Mutating a nanobody against an EthD domain-containing protein

The target was the EthD domain-containing protein of Mesorhizobium sp. 131-2-1: MAKMLVIYKTPADPEAFDRHYFEVHVPLAKKLPGLRRYDISRRPIIKRSAGEMPYLVGTLYFDSLADMQSAFATEIGIACAADRRILAPGDDDLTMLLFDVDEV

The starting nanobody, numbered sequentially along its chain, was: QVQLQESGGGLVQAGGSLRLSCAVSGSTFIAVRDGWYRQAPGKQREFVASIFRNGITIYRDSVKGRFTISRDNAKNTVYLQMNSLKPEDTAVYYCNALFLVSPDGERVKEYWGQGTQVTVSS

Modelled complex:
Amino acid sequence: MAKMLVIYKTPADPEAFDRHYFEVHVPLAKKLPGLRRYDISRRPIIKRSAGEMPYLVGTLYFDSLADMQSAFATEIGIACAADRRILAPGDDDLTMLLFDVDEV
Amino acid sequence: QVQLQESGGGLVQAGGSLRLSCAVSGSTFIAVRDGWYRQAPGKQREFVASIFRNGITIYRDSVKGRFTISRDNAKNTVYLQMNSLKPEDTAVYYCNALFLVSPDGERVKEYWGQGTQVTVSS
């Protein structure tokens, strides 16, 4: 199993972010080939460390890192990445982590 | 220079139909995503429909089944067929296009049309 963890910082206009995220981004991302699950953080997020509070944490689940990379090479994957730039225009507006998962 | 021009708006009675067009000029490339948004007076702009380069479509729930987005790649034109129109569909309709503008895929450019008025009377 692999995860894509997407951590958004507080956007300049949170209401506009939410409208776009739920009306456009989520429906698009749900069409990714090989996507097994997609969930988001519920507010409030409890942060037990220093630093900036995340606004929204999204997690996308795939069978493997290879399947995830293949999905993002498709036309839907390209569109998702492009749409993410609407949500997070600056390089510092989000953190994105892609990794295989081991059960411990 | 990429430019988007809407047409086909007007006044129509409830239950009627209109077809909006959005002509894309200044580019030989097909947008990654084309879309329609609308804004009523005093309201926030809202998503209506999108069509992607591979033909997949997404609709706002309130228009699903009544509106159809399509694209003619040869004419580089996007359409919104609006059937069973209701007074609450009254708004200025904007077309929108999202292009990739870098070879690495990291940069995008969003273009908006000027808008076309749709008025649905009871």

All structures and outcomes were predicted by computation, not measured by experiment.

Round 1 tested Leu100Asn in the nanobody's CDR3 loop, where leucine grazed target Ile78 and Ala82. The mutant was predicted to bind far less avidly than the starting design. It had no reliable bound arrangement, a larger effect than such faint contacts explained.

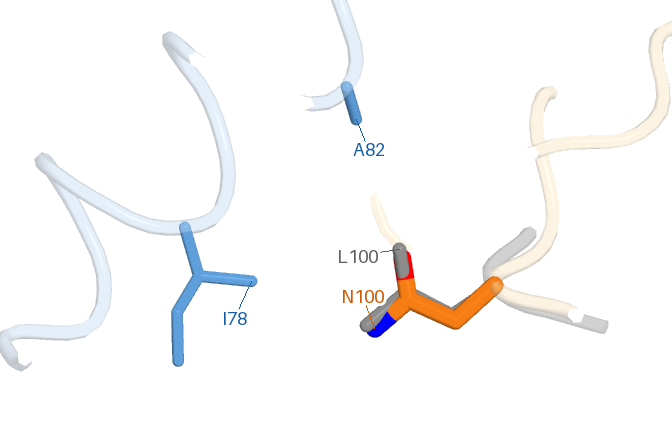
Leu100Asn is shown with the old side chain gray, the new one orange, and target Ile78 and Ala82 blue. Only one of the repeated predictions is pictured each time, with dashes for its possible hydrogen bonds; the description keeps to bonds found in a majority of the models.

Round 2 tested Ile56Ala/Leu100Glu, changing that leucine together with CDR2's Ile56, which rested against target Lys31 and Ile76. For predicted binding, the pair was beneficial, and it was carried forward. Ala56 retained the Lys31 contact, and Glu100 lay against target Ile78. Nanobody Val32 also reached Ile78, Gly105 gained a backbone hydrogen bond with target Ala82, and Glu106 moved its salt bridge from target Arg85 to Arg84. Nanobody Phe47 and Arg53 lost packing against target Glu23 and Glu75, respectively. CDR3 may have settled more favorably, but neither mutation could be credited alone.

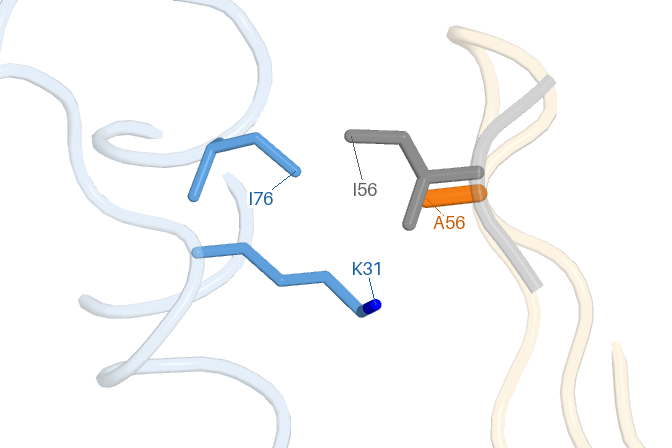
Ile56Ala is shown beside target Lys31 and Ile76.

Round 3 introduced Gly105Ser at the CDR3 glycine whose backbone bonded to that of target Ala82. The effect on modelled binding was severely detrimental, leaving no dependable complex. Glycine adopts backbone shapes that other residues resist, and this bond may have required one.

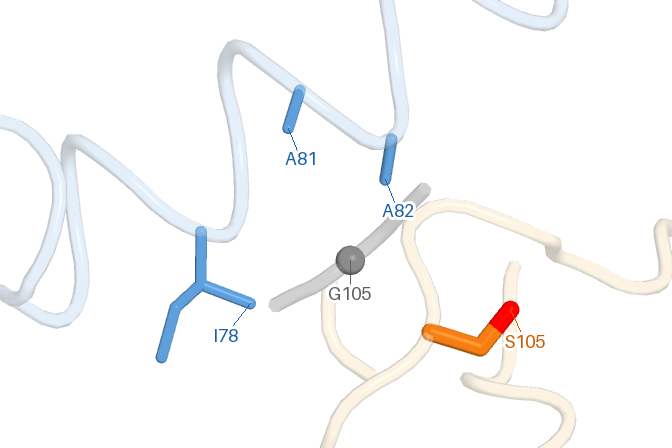
Gly105Ser is overlaid on the earlier pose near target Ile78, Ala81 and Ala82.

Round 4 tested Arg33Gly/Phe52Val. Arg33 in CDR1 formed a salt bridge with target Asp83, while Phe52 in CDR2 leaned on target Leu28 and Ala79. In the predictions, the variant performed far worse than the best design so far and could not be placed with confidence. Losing the charge pair, the aromatic packing or both could have been responsible.

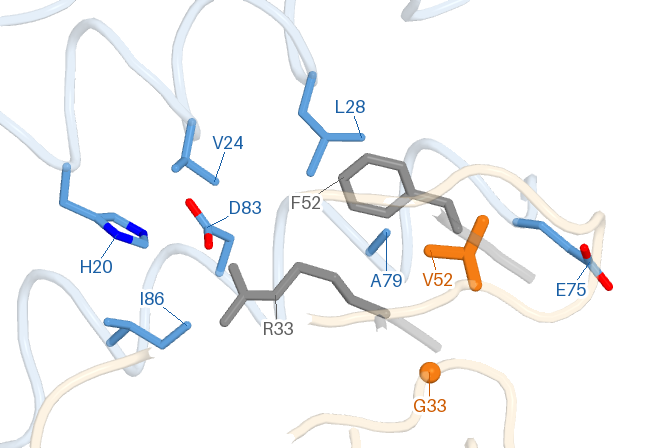
Arg33Gly/Phe52Val is shown with target residues including Leu28, Ala79 and Asp83.

Round 5 made Asp104Thr in CDR3, where aspartate lightly brushed target Ile78 and Ala81. The mutant was expected to bind less avidly than the best design so far. Threonine kept those faint contacts, but nanobody Glu106 lost its salt bridge to target Arg84, suggesting an indirect effect through the loop.

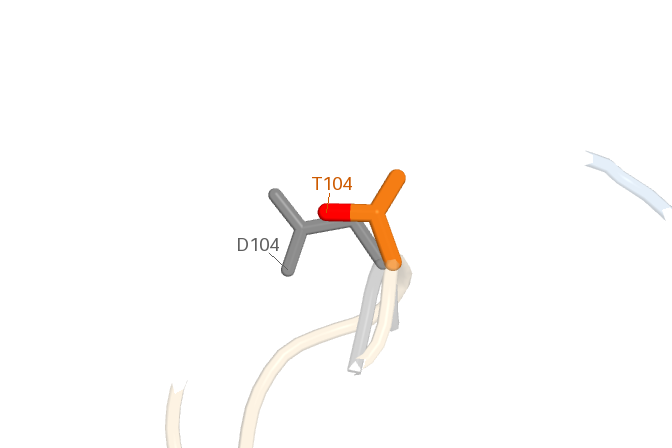
Asp104Thr is shown with no target residue close enough to draw.

Round 6 tried Arg33Tyr at the nanobody's partner for target Asp83. As far as computed binding went, this was highly detrimental, and no convincing complex emerged. Tyrosine offered bulk and a hydroxyl, which probably could not replace a positive charge facing aspartate.

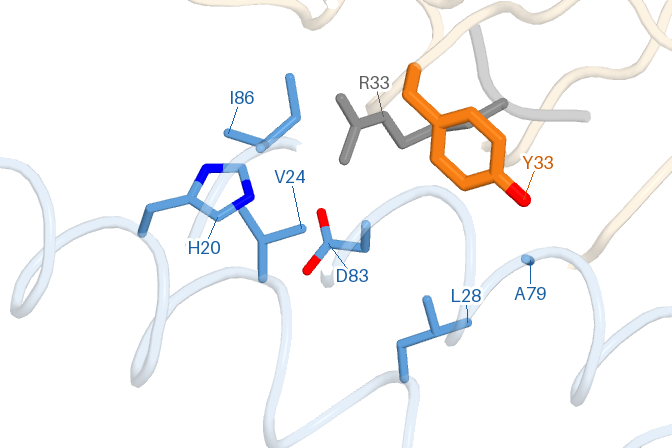
Arg33Tyr is shown with target residues including His20, Asp83 and Ile86.

Round 7 tested Arg53Tyr/Asp104Tyr. Arg53 in CDR2 made a salt bridge with target Glu75, and nanobody Asp104 skimmed target Ile78 and Ala81. The predicted effect on binding was strongly detrimental, and the binding position became uncertain. The cause might have been the missing charge pair, a bulky ring disturbing CDR3, or both.

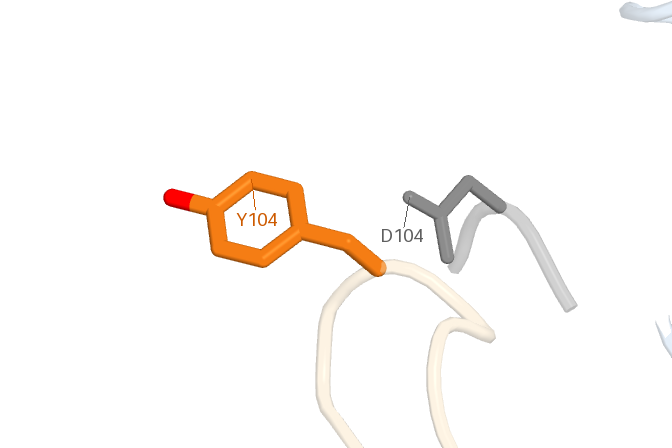
Asp104Tyr is overlaid on the earlier pose, with no target residue close enough to draw.

Round 8 made Ile58Tyr in CDR2, where isoleucine sat against Pro27 and Leu28 of a target helix. The modelled variant performed much worse than the best design so far and found no clear placement. A large ring with a polar tip may have fitted this hydrophobic patch poorly.

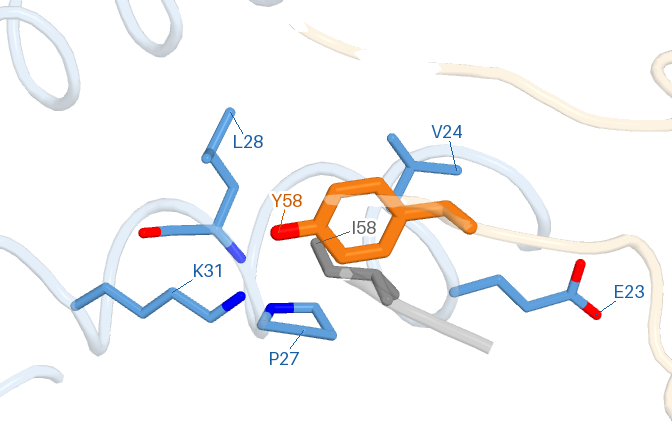
Ile58Tyr is shown with target residues including Pro27, Leu28 and Lys31.

Round 9 tried Glu100Tyr at the CDR3 residue lying against target Ile78. The mutant was predicted to bind far less avidly than the best design so far. No trustworthy contacts could be assigned, although the rigid ring may have been too bulky for the space.

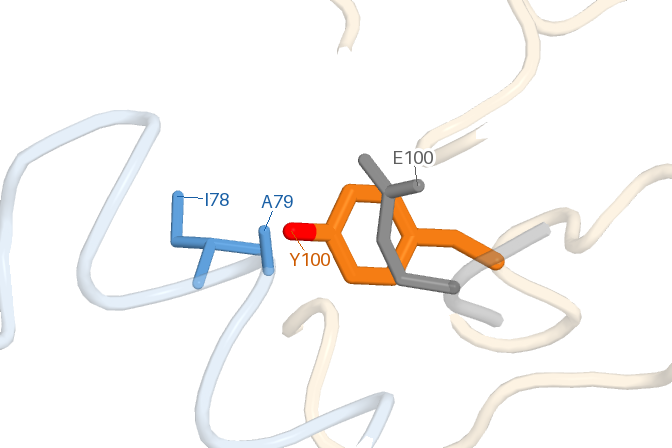
Glu100Tyr is overlaid on the earlier pose near target Ile78 and Ala79.

Round 10 tested Arg33Ala/Glu106Asp. Nanobody Arg33 paired with target Asp83, while Glu106 in CDR3 had a salt bridge to target Arg84 and a backbone hydrogen bond to Arg85. For expected binding, the combination was very detrimental, yielding no reliable complex. Round 6 cast suspicion on the lost arginine, but this variant could not separate the two mutations.

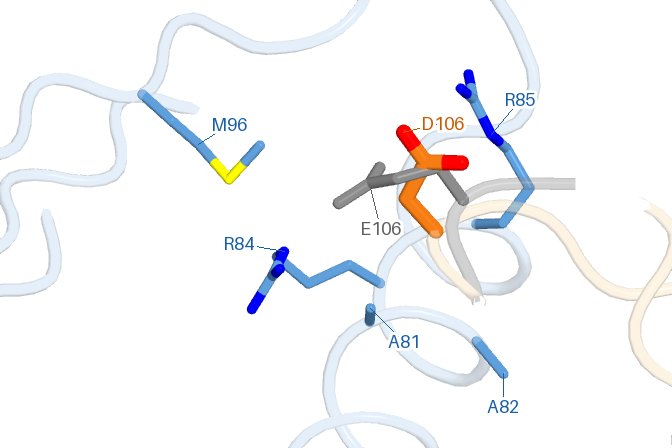
Glu106Asp is overlaid on the earlier pose near target residues including Arg84 and Arg85.

Round 11 introduced Arg33Asn, again opposite target Asp83. The computed effect on binding was sharply detrimental, with no well-defined placement. Asparagine is polar but short and neutral, so this result reinforced the inference that arginine's reach and charge mattered.

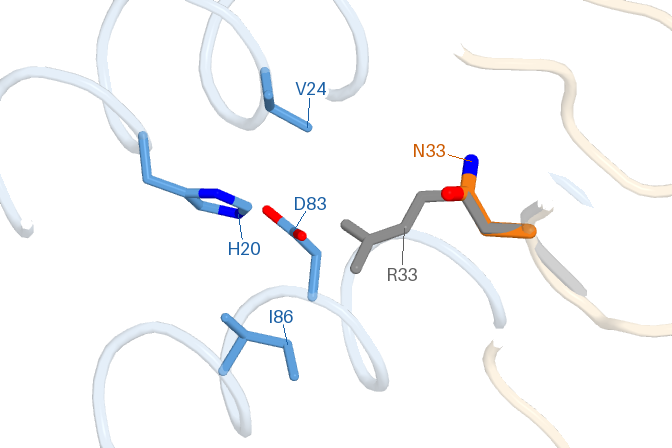
Arg33Asn is overlaid on the earlier pose near target His20, Val24, Asp83 and Ile86.

Round 12 tested Glu106Asp alone, shortening the CDR3 residue that engaged target Arg84 and Arg85. The variant was predicted to perform better than the best design so far, and replaced it. Asp106 kept the backbone hydrogen bond and shifted its salt bridge to Arg85. Nanobody Arg107 gained a salt bridge with target Asp91, though it also approached the like charge of Arg85. The shorter acid probably allowed better charge pairing overall. In hindsight, Arg33Ala had apparently masked a useful mutation in round 10.

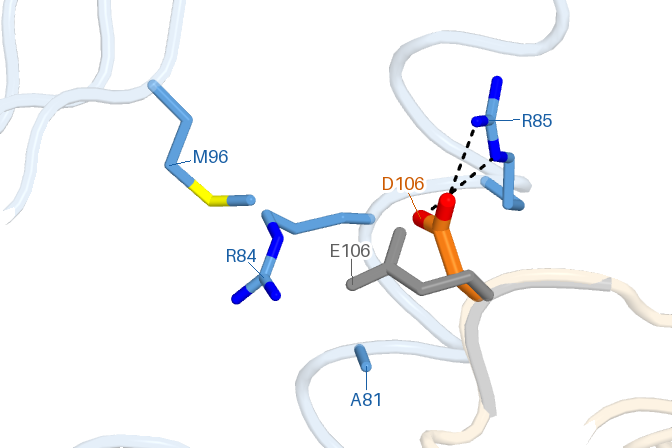
Glu106Asp is shown with target Ala81, Arg84, Arg85 and Met96.

Round 13 made Pro103Ser/Asp104Ile in CDR3. Both original residues grazed target Ile78, and Asp104 also brushed Ala81. The mutant was expected to bind much less avidly than the best design so far, and its position on the target was unresolved. Such marginal contacts explained little, but either mutation might have altered the loop's shape.

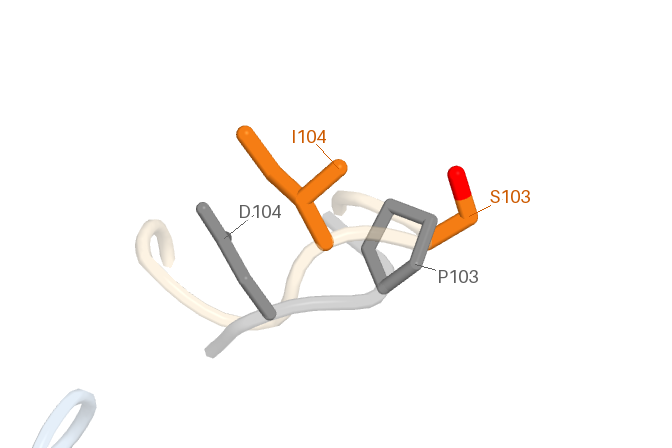
Pro103Ser/Asp104Ile is overlaid on the earlier pose, with no target residue close enough to draw.

Round 14 tried Phe52Tyr, adding a hydroxyl to the CDR2 ring that rested on target Leu28 and Ala79. For modelled binding, the mutation was beneficial, and it was kept. Tyrosine preserved both contacts, but no new one appeared to explain the gain.

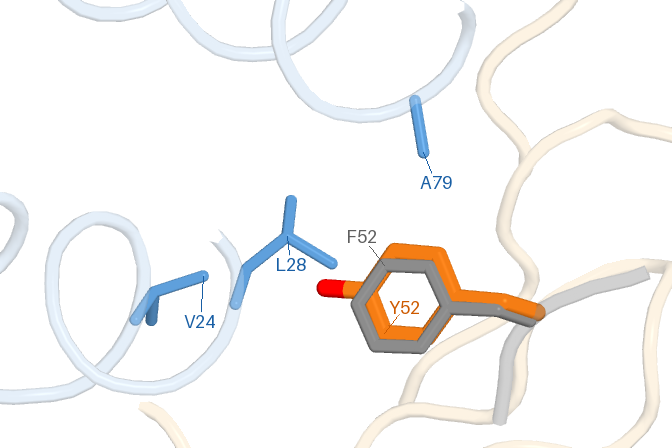
Phe52Tyr is shown with target Val24, Leu28 and Ala79.

Round 15 introduced Phe99Tyr at a CDR3 position without consistent target contact. Its predicted effect on binding was about neutral, and it was not adopted. Tyrosine made no lasting contact either, which probably accounted for the indifference.

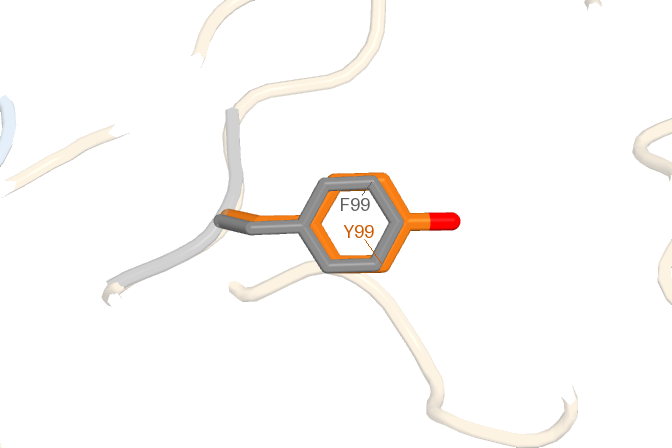
Phe99Tyr is shown with no target residue close enough to draw.

Round 16 tested Ile58Leu/Val101Leu. Nanobody Ile58 by then touched target Pro27, Leu28 and Lys31, while Val101 in CDR3 had no regular target partner. The modelled variant performed roughly on par with the best design so far and was not kept. Leu58 met the same residues, Leu101 found no lasting partner, and nanobody Ala56 lost contact with Lys31. A similarly sized aliphatic residue thus seemed acceptable at position 58.

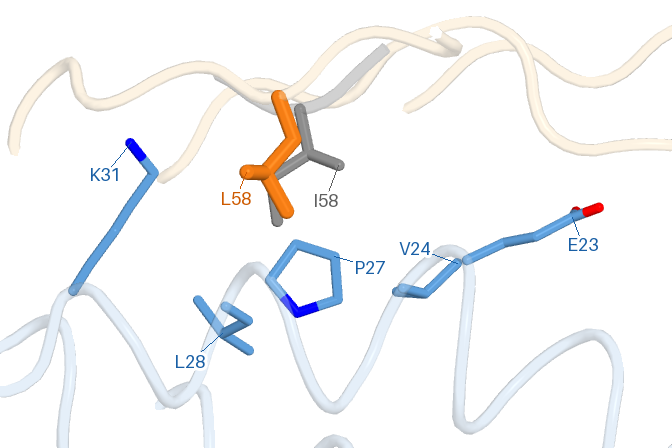
Ile58Leu is shown with target residues including Pro27, Leu28 and Lys31.

The best design overall carried Phe52Tyr/Ile56Ala/Leu100Glu/Glu106Asp. It had a confidently modelled interface and was predicted to bind far better than the starting nanobody.

Its sequence was: QVQLQESGGGLVQAGGSLRLSCAVSGSTFIAVRDGWYRQAPGKQREFVASIYRNGATIYRDSVKGRFTISRDNAKNTVYLQMNSLKPEDTAVYYCNALFEVSPDGDRVKEYWGQGTQVTVSS

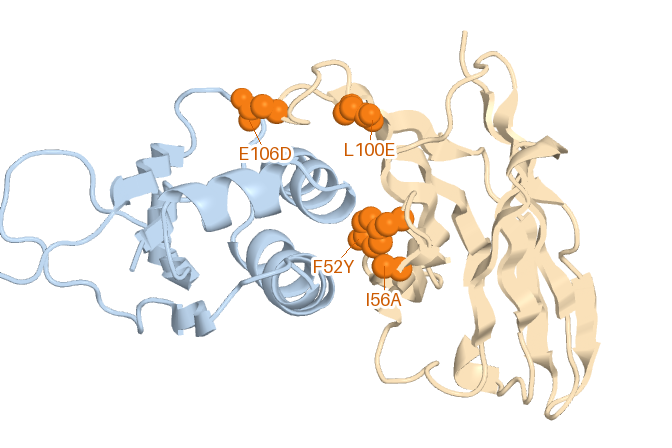
The final complex is shown with the target pale blue, the nanobody pale orange, and side chains differing from the start as orange spheres.

Against this target, the predictions favored hydrophobic packing on its helices, supported by matched charges. The packing called for an aromatic ring at nanobody position 52, preferably tyrosine, against target Leu28 and Ala79, and isoleucine or leucine at 58 against target Pro27 and Leu28. Nanobody Ala56 and Glu100 were favored as a pair. Among the charges, the models preferred arginine at 33 facing target Asp83 and aspartate at 106 facing target Arg85, with less direct evidence for arginine at 53 facing target Glu75.

In CDR3, the predictions favored keeping Gly105 for its backbone bond to target Ala82, along with Asp104 and possibly Pro103, despite their scant contacts. They argued against replacing Arg33, putting tyrosine at 58 or 100, or using asparagine at 100.